A walk through a computed minibinder for a DUF2799 domain protein

The target is a DUF2799 domain-containing protein from an unclassified Bacteriovorax, and the sequence shown may be one domain of it. The binder is a minibinder of 76 residues. Every structure and every change in binding described here is a computational model's prediction, not something observed in an experiment.

Target sequence: MKLSVFLLVIFLSSCSNLTKKDCSTLNWHKQGINDGKLGMRKSLFVQHAAKCLERPNREEYLKGRKKGLKTFCSEPGLYERGYSGGIYLGECGSLNSRLKDAYDLGRETYREAEEIKEFQFRISELEEKLKFVVASTEYDERSVIMDDISILRSQIAEDFERIKALRMKALSRKYIVKSK

Starting design: SAEREFRRVYLYVRFNAESLEEVRAGRRRLEEAAPSMRPEDARLLADYFDAMERNIDDPAAGQAEFRRLERRIRAR

Computed backbone of the complex, before any changes:
């Protein structure tokens, strides 16, 4: 009966056991640093604390988070926020032009990738539609659909080239931090 | 590129505009992109949007010109 046995692996993988743990050995300052580096909200502490049998240390978490925010409030940090499609929420105050340029470059790259995904989906829809379209002497819908697919493919190809150029710019500006 | 900007505006309207308001959103996108296009391509899109509006308002009167401009765009 269930046609959607979708592996919606997403559903299954999110159900990890929430067994509460002894948090007396958890380094709340380090957890805060890690979250702060990613610009996570202060309220993420609540999610961490919910896993604990013992009282979590909010003060140490917030100290660590403030320290980690210094990494987030950098060209690489804001580039990564934009590149992942995140909205800047004021975590660093008003952005100077240097930080704004990094965020904007990441954001532009994200938007190009999203356009590619949208157009690939449109192509798959149009290819499915072709199965059911009958040619007419007055309006050749099959020819129109095939032209639409061709135009979409041309745009996707140029969007990939634009992404390459944007990533090279990010590399030259050292927005991308590589582990060595 | 100029062709990339042309396709982006065209494809937005081609796949999203079902109402006069959506066609107007396409015109605003054209206004932003037109300095980066060939003038004849920007005019072609403006004419296409005009024909699309007429086709939305009155298909019997607007369809022929709308299809003619669509063919010109495909033949570029």
């Amino acid at each position: 009966m269930k046609l959607s046995v979708f592996l919606l692996v997403i559903f299954l993988s999110s159900c990890s056991n929430l067994t509460k743990k002894d948090c007396s050995t958890l380094n709340w300052h380090k957890q805060g640093i890690n979250d702060g580096k990613l610009g996570m909200r202060k309220s993420l502490f609540v999610q961490h604390a919910a896993k604990c049998l013992e009282r979590p240390n909010r003060e140490e978490y917030l100290k660590g988070r403030k320290k980690g925010l210094k990494t987030f409030c950098s060209e690489p940090g804001l580039y990564e926020r934009g590149y992942s499609g995140g909205i800047y929420l004021g975590e660093c105050g008003s952005l100077n032009s240097r930080l704004k340029d990094a965020y904007d470059l990441g954001r532009e790259t994200y938007r190009e990738a999203e356009e590619i995904k949208e157009f690939q989906f449109r192509i798959s829809e149009l290819e499915e539609k072709l199965k059911f379209v009958v040619a007419s002497t007055e309006y050749d819908e099959r020819s129109v659909i095939m032209d639409d697919i061709s135009i979409l493919r041309s745009q996707i190809a140029e969007d990939f080239e634009r992404i390459k150029a944007l990533r090279m710019k990010a590399l030259s500006r050292k927005y991308i931090v590589k582990s060595k | 590129s100029a062709e990339r900007e042309f396709r982006r505006v065209y494809l937005y309207v081609r796949f999203n505009a079902e109402s006069l308001e959506e066609v107007r959103a396409g015109r605003r996108r054209l206004e932003e992109a037109a300095p980066s296009m060939r003038p004849e391509d920007a005019r072609l899109l403006a004419d296409y949007f005009d024909a699309m509006e007429r086709n939305i308002d009155d298909p019997a009167a607007g369809q022929a010109e709308f299809r003619r401009l669509e063919r010109r765009i495909r033949a570029r």

The starting design lays two of its helices, the first and the fourth, against a mostly helical part of the target. This surface is rich in acids: Glu112, Glu115, Glu158, Asp159, Asp147 and Asp148 all lie within reach. Between them are greasy patches formed by Phe119, Leu126, Ile151 and Leu152, with Val144 and Tyr139 further along.

The binder's helix 1 answers both features. Its Arg4, Arg7, Arg8 and Arg14 form salt bridges with the acids, while Leu11 and Phe15 pack into the greasy patches. Ser1, in the loop before the helix, hydrogen-bonds to Glu158. Helix 4 adds Arg67, which packs on Tyr139, and Arg74, which packs on Val144 and pairs with Asp147.

The first mutant is E22D + R74V. Glu22, on helix 2, has no steady contact with the target, while Arg74 has the contacts just described. Predicted affinity increases, and this mutant becomes the running best. Asp22 still touches nothing on the target. Val74 gives up the salt bridge and packs on Asp147 and Ile151. Nearby, the binder's Tyr10 now packs on Ile151 and hydrogen-bonds to Asp148, and Glu70 packs on Val144, though Phe15 loses its packing on Asp148. A likely reason is that a small greasy side chain suits the neighborhood of Ile151, but the two replacements are not tested apart.

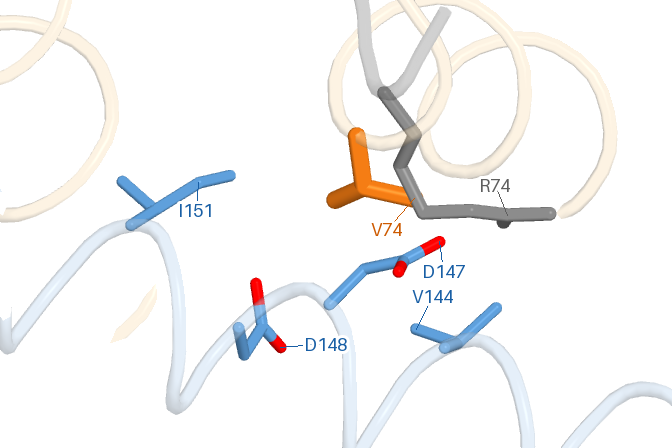
Close-up of R74V, with the old arginine in gray, the new valine in orange and the target's Val144, Asp147, Asp148 and Ile151 in blue. Throughout, dashed lines are the polar contacts of just the one model drawn; the text counts only contacts that most of the models share.

The next mutant is A51F, on helix 3. Ala51 has no steady contact with the target. The calculation favors the replacement, and A51F joins the running best. Phe51 does not touch the target either. The changes are elsewhere: Phe15 packs on Asp148 again and Asn16 hydrogen-bonds to Arg122, while Tyr10 loses its hydrogen bond to Asp148 and Glu70 comes close to Asp147, which carries the same charge. These mixed shifts do not clearly explain the gain. Perhaps the larger aromatic ring steadies the binder's own packing.

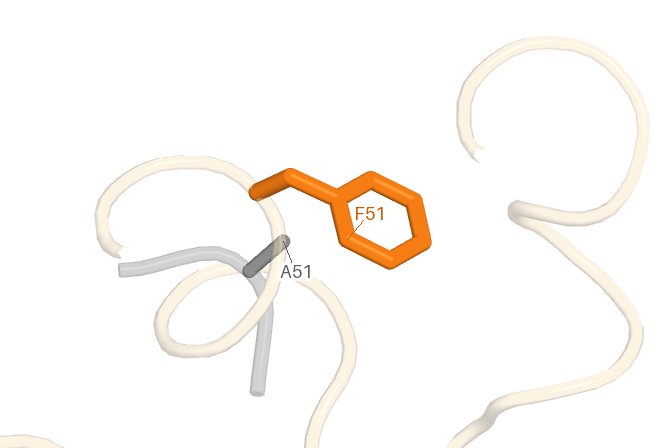
Close-up of A51F, with the old alanine in gray and the new phenylalanine in orange; no target residue is close enough to be drawn.

R4I + N16D changes two places on helix 1. Arg4 forms salt bridges with Glu112 and Asp159, packs on Glu158 and Arg162, and hydrogen-bonds to Gln155 through its backbone. Asn16 hydrogen-bonds to Arg122. Predicted binding is much weaker, and the running best stays as it was. The model does not settle on a reliable placement for this mutant, so no new contacts can be read. Nor can the loss be assigned to one replacement or the other.

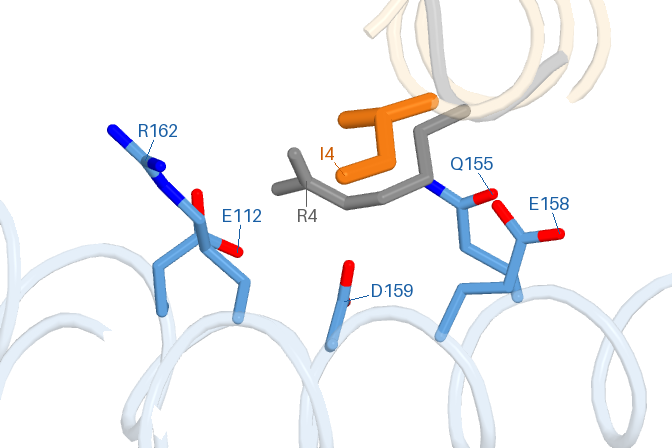
Close-up of R4I, laid onto the earlier design's pose, with the old arginine in gray, the new isoleucine in orange and the target's Glu112, Gln155, Glu158, Asp159 and Arg162 in blue.

R67F acts on helix 4, where Arg67 now forms a salt bridge with Asp147. The modelled interaction gets weaker, so arginine stays. Phe67 packs on Val144 but has no charge to offer Asp147. Two other contacts also go: the salt bridge from Arg8 to Asp159 and the packing of Val74 on Ile151. The lost charge pairing is a likely reason, since greasy contact with Val144 does not seem to make up for it.

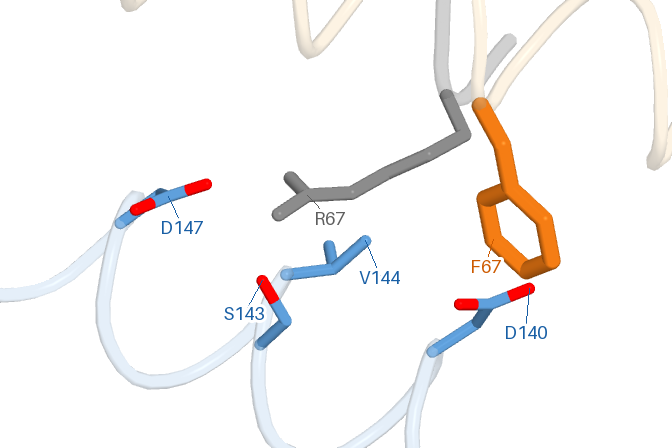
Close-up of R67F, with the old arginine in gray, the new phenylalanine in orange and the target's Asp140, Ser143, Val144 and Asp147 in blue.

M52R sits on helix 3, where Met52 has no steady contact with the target. Predicted binding is essentially unchanged, and the replacement is not carried forward. Arg52 makes no steady contact either, which probably explains why so little happens.

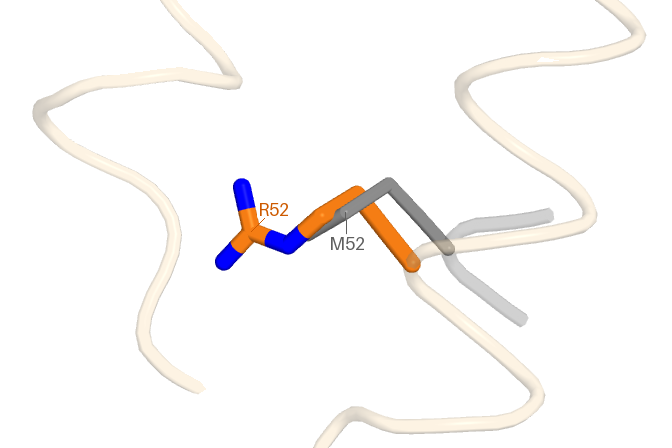
Close-up of M52R, with the old methionine in gray and the new arginine in orange; no target residue is close enough to be drawn.

M52R + E70Q brings back that replacement alongside one on helix 4. Glu70 packs on Val144 and Asp147, but its negative charge lies close to those of Asp147 and Asp148. Predicted binding is stronger, and both replacements enter the running best. Gln70 keeps the packing, and its side chain hydrogen-bonds to Asp148 and to the backbone of Val144. Because M52R alone changes little, most of the gain probably comes from E70Q, which swaps a repelled acid for a neutral side chain of similar size that can hydrogen-bond.

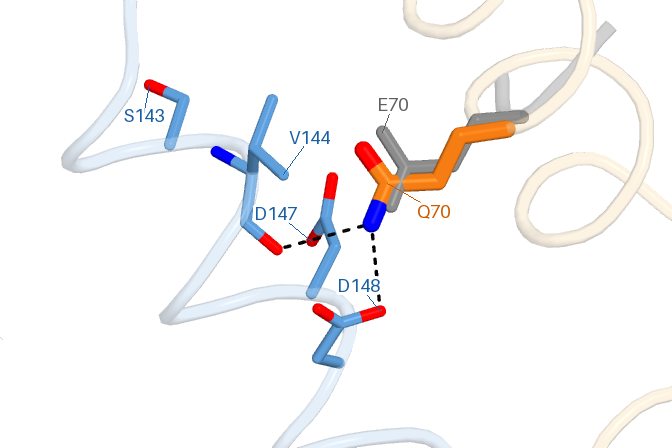
Close-up of E70Q, with the old glutamate in gray, the new glutamine in orange and the target's Ser143, Val144, Asp147 and Asp148 in blue.

R14L returns to helix 1, where Arg14 forms a salt bridge with Asp148. The calculation disfavors this mutant, and the running best keeps its arginine. Leu14 still packs on Asp148, but a greasy side chain cannot pair with an acid, which is the likely cost. Tyr10 gains a hydrogen bond to Asp148 and Arg67 packs on Tyr139. Against that, Arg8 loses its salt bridge with Asp159, and Phe15 loses its packing on Leu126 and Asp148.

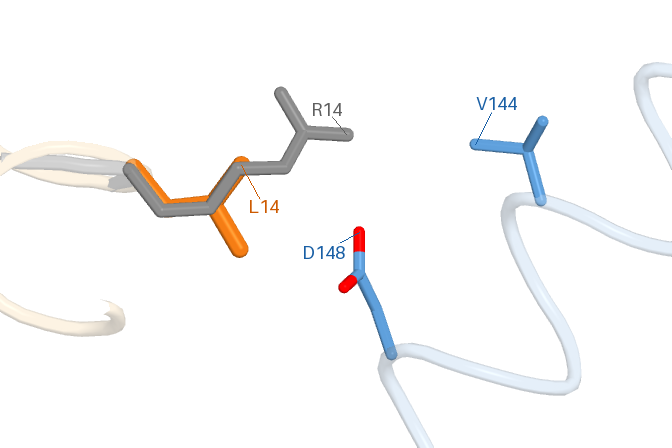
Close-up of R14L, with the old arginine in gray, the new leucine in orange and the target's Val144 and Asp148 in blue.

Y10M + R67M places methionine on both helices. Tyr10 packs on Ile151; Arg67 packs on Ser143 and Val144 and pairs with Asp147. Predicted affinity decreases, and neither replacement is kept. Met10 still packs on Ile151, and Met67 still packs on Val144 but loses the salt bridge. Gln70 also loses its packing and its hydrogen bond to the backbone of Val144. The missing charge at position 67 is a plausible part of the loss, though the share due to Met10 is unknown.

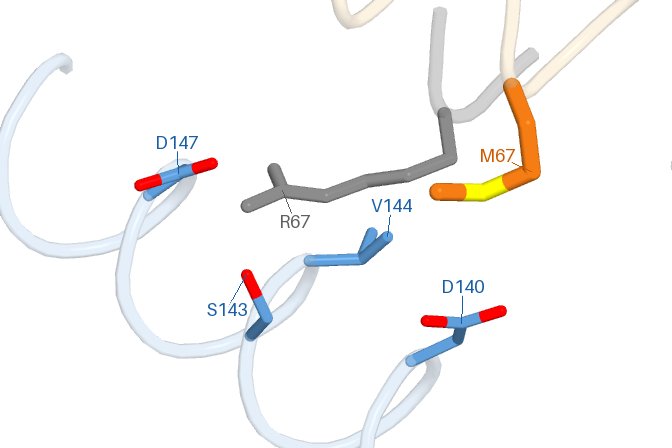
Close-up of R67M, with the old arginine in gray, the new methionine in orange and the target's Asp140, Ser143, Val144 and Asp147 in blue.

L20P is on helix 2, where Leu20 has no steady contact with the target. Predicted binding is about the same, and the running best does not change. Pro20 also stays clear of the target, and the one contact lost is the packing of Gln63 on Tyr139. Proline often disturbs helices, but the prediction shows little penalty here, perhaps because the position lies away from the interface.

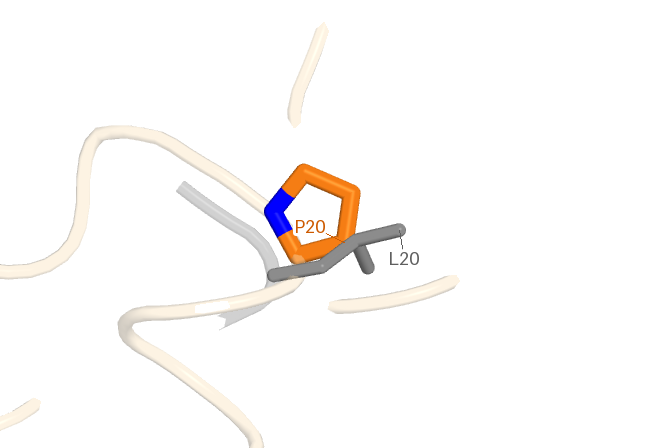
Close-up of L20P, with the old leucine in gray and the new proline in orange; no target residue is close enough to be drawn.

Y10N tests position 10 by itself, replacing the tyrosine that packs on Ile151. Predicted binding is far weaker, and Tyr10 remains. No dependable placement emerges from the model, so the new contacts are unknown. The likely reason is that asparagine, small and polar, cannot replace the aromatic ring against a greasy isoleucine.

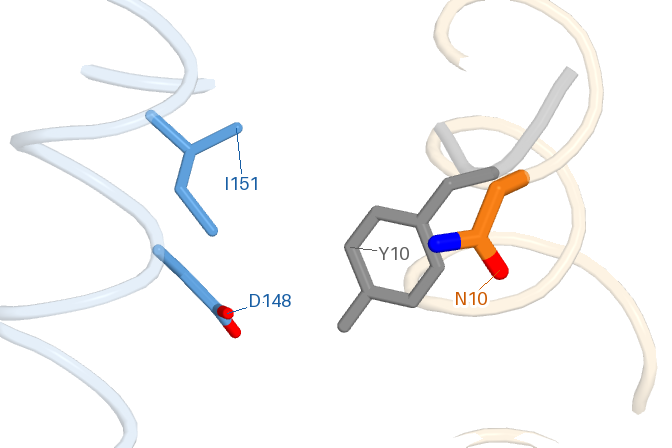
Close-up of Y10N, with the old tyrosine in gray, the new asparagine in orange and the target's Asp148 and Ile151 in blue.

R4Q + Q63Y pairs the two ends of the interface. Arg4 has the same salt bridges and packing as before, and Gln63, on helix 4, packs on Tyr139. The modelled interaction gets weaker, and the running best stands. Gln4 hydrogen-bonds to Asp159, packs on Glu158 and hydrogen-bonds to it through its backbone, but both salt bridges are gone. Tyr63 packs on Tyr139 and Asp140 and hydrogen-bonds to the backbone of Asp140. Position 63 thus gains contacts while position 4 loses charge pairing, and this mutant cannot show which replacement does the harm.

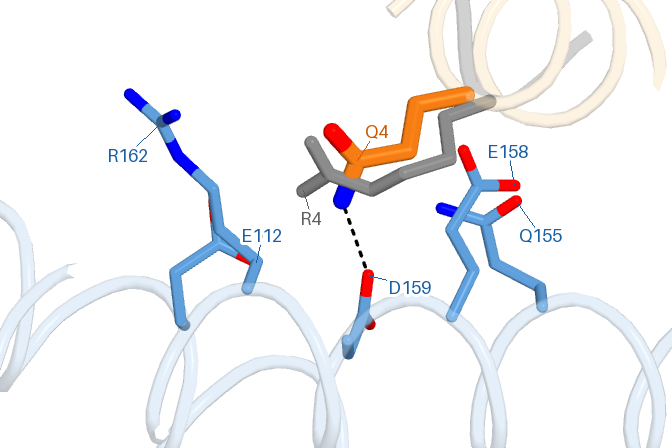
Close-up of R4Q, with the old arginine in gray, the new glutamine in orange and the target's Glu112, Gln155, Glu158, Asp159 and Arg162 in blue.

R7S + R67K shortens one arginine drastically and exchanges another for lysine. Arg7 packs on Ile151, Ser154 and Gln155 and forms a salt bridge with Glu158; Arg67 packs on Ser143 and Val144 and pairs with Asp147. Predicted binding is reduced, and both arginines stay. Ser7 reaches only Gln155, by packing and a hydrogen bond. Lys67 keeps the packing and the salt bridge and adds hydrogen bonds to Ser143, both side chain and backbone. Arg4 loses its backbone hydrogen bond to Gln155. The contacts point toward the short, uncharged Ser7 as the likelier weakness, but the two are not separated.

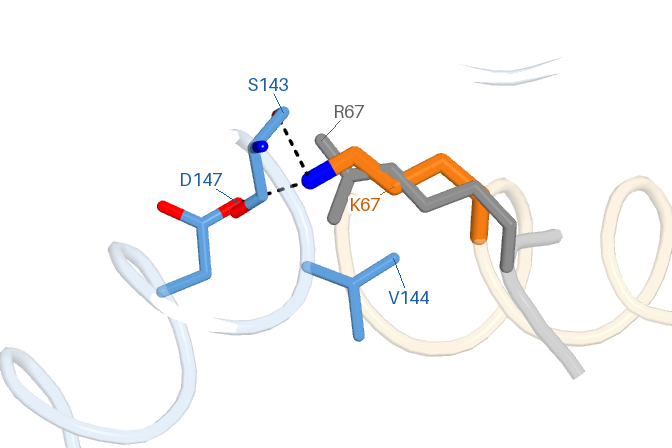
Close-up of R67K, with the old arginine in gray, the new lysine in orange and the target's Ser143, Val144 and Asp147 in blue.

R4S changes position 4 alone, removing the side chain that pairs with Glu112 and Asp159. Predicted affinity barely moves, and the running best keeps Arg4. Ser4 makes only a hydrogen bond to Gln155, and Leu11 loses its packing on that same residue. So many lost contacts at so little cost is surprising. One possible reason is that Arg4 also sits close to the target's Arg162, and this like charge may offset some of its attraction to the acids.

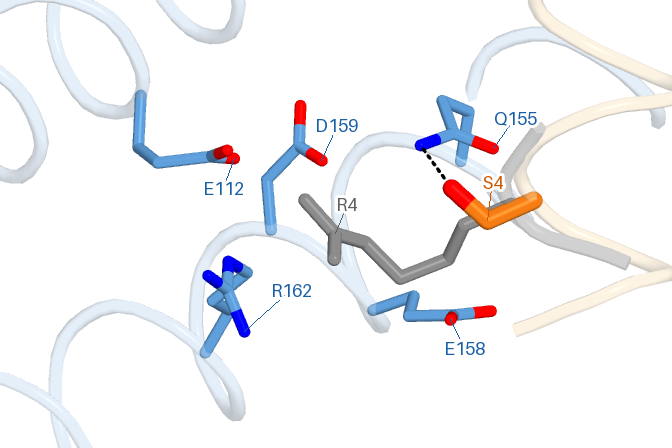
Close-up of R4S, with the old arginine in gray, the new serine in orange and the target's Glu112, Gln155, Glu158, Asp159 and Arg162 in blue.

N16R is near the end of helix 1, where Asn16 now hydrogen-bonds to Glu118. The calculation disfavors the replacement, and asparagine stays. Arg16 does form a salt bridge with Glu118, and Tyr10 gains packing and a hydrogen bond at Asp148. However, Arg4 loses its backbone hydrogen bond to Gln155 and its packing on Arg162, and Phe15 loses its packing on Leu126. A possible reason is that the new positive charge lies near the target's Arg122.

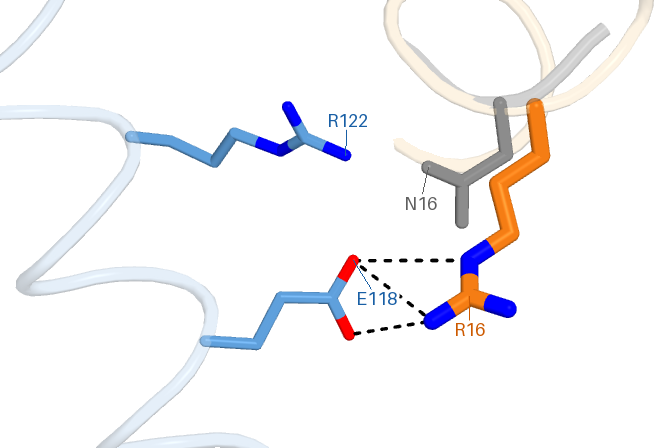
Close-up of N16R, with the old asparagine in gray, the new arginine in orange and the target's Glu118 and Arg122 in blue.

E3K reverses a charge at the start of helix 1, where Glu3 only grazes Gln155 and Glu158. Predicted binding is practically unchanged, and the replacement is not adopted. Lys3 makes the same faint contact, probably too slight for its charge to matter much.

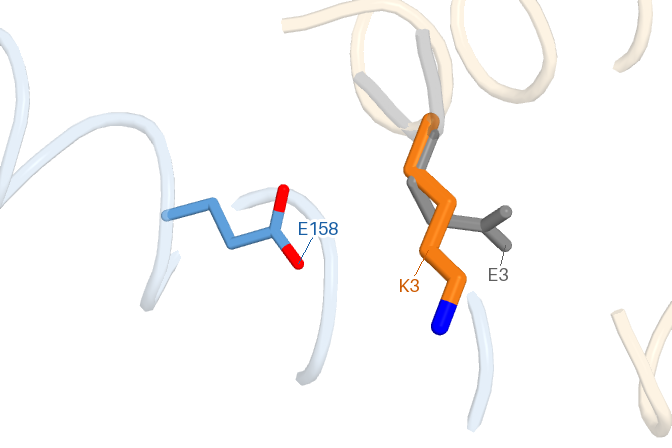
Close-up of E3K, with the old glutamate in gray, the new lysine in orange and the target's Glu158 in blue.

R7N + R67F revisits two arginines: Arg7, packed on Ile151, Ser154 and Gln155 and paired with Glu158, and Arg67, packed on Ser143 and Val144 and paired with Asp147. Predicted binding is far weaker, and the running best is retained. Asn7 touches only Gln155, by packing and a hydrogen bond. Phe67 packs on Tyr139, Ser143 and Val144, and Arg71 picks up a salt bridge with Asp147, while Phe15 loses Leu126. Since R67F alone weakens predicted binding in an earlier background, it may contribute here; losing the charge and reach of Arg7 may add to the damage.

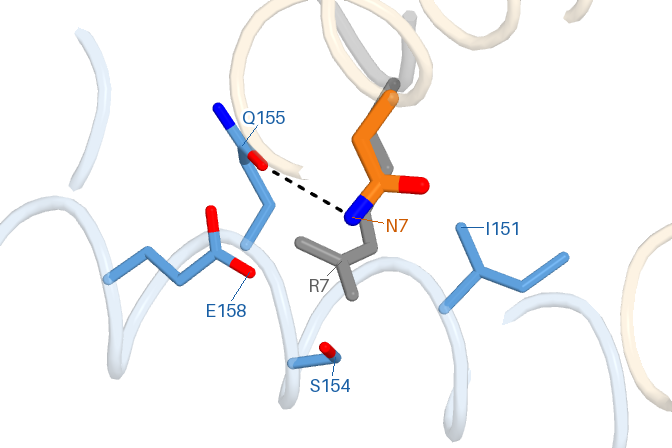
Close-up of R7N, with the old arginine in gray, the new asparagine in orange and the target's Ile151, Ser154, Gln155 and Glu158 in blue.

S1K + V74Y alters both ends of the binder. Ser1 hydrogen-bonds to Glu158, and Val74 packs on Asp147 and Ile151. Predicted binding is weaker, and neither replacement is carried forward. Lys1 has no steady contact with the target. Tyr74 keeps the packing of valine, extends it to Ser150 and hydrogen-bonds there. The added contacts at position 74 do not explain the loss; the missing hydrogen bond from Ser1 may contribute, but the pair leaves this open.

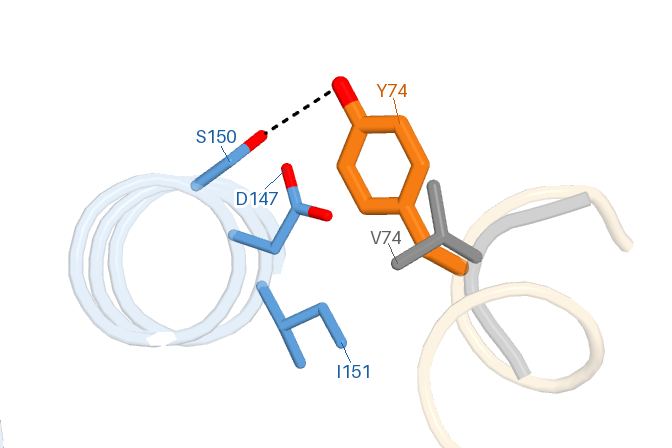
Close-up of V74Y, with the old valine in gray, the new tyrosine in orange and the target's Asp147, Ser150 and Ile151 in blue.

The overall best is therefore the mutant that carries E22D + A51F + M52R + E70Q + R74V, and its predicted binding is far stronger than that of the starting design.

Final design: SAEREFRRVYLYVRFNAESLEDVRAGRRRLEEAAPSMRPEDARLLADYFDFRERNIDDPAAGQAEFRRLQRRIVAR

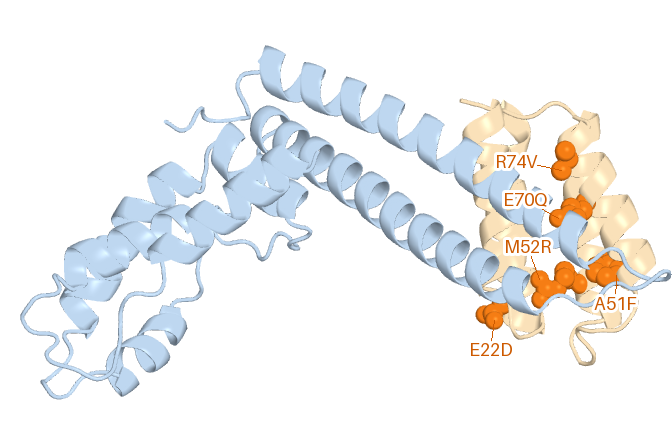
The whole final complex, with the target in pale blue, the binder in pale orange and the side chains that differ from the start as orange spheres.

What this target wants, as far as the predictions go, is a helix that alternates positive and greasy side chains, backed by a second helix that is not acidic where it meets Asp147 and Asp148. On helix 1, the predictions favor an aromatic side chain at position 10 against Ile151, and asparagine there is strongly disfavored. They favor arginine at position 14, facing Asp148. Arginine at position 7 also looks valuable, since both mutants that shorten it are predicted to be weaker, but each also changes position 67. Leu11 and Phe15 fill the greasy patches and Arg8 pairs with the acids, although none of these three is replaced here.

On helix 4, position 67 favors a positive charge near Asp147: phenylalanine alone is predicted to be weaker, while lysine keeps the contacts but is tried only alongside R7S. Position 70 favors neutral glutamine over glutamate. At position 74, valine appears to suit Ile151 better than arginine, with some doubt because E22D came with it, and a larger tyrosine has shown no benefit. At position 16, neutral asparagine looks safer than arginine; aspartate is tried only with R4I.

Not every contact matters equally. Arg4 has many, yet serine there is predicted to bind about as well. Positions 3, 20 and 52 tolerate the single replacements tried, while A51F suggests that a residue away from the target can still help. The predictions advise against acids facing Asp147 and Asp148, against giving up the salt bridges of Arg14 and Arg67 for greasy contact, and against judging a replacement by its number of new contacts alone.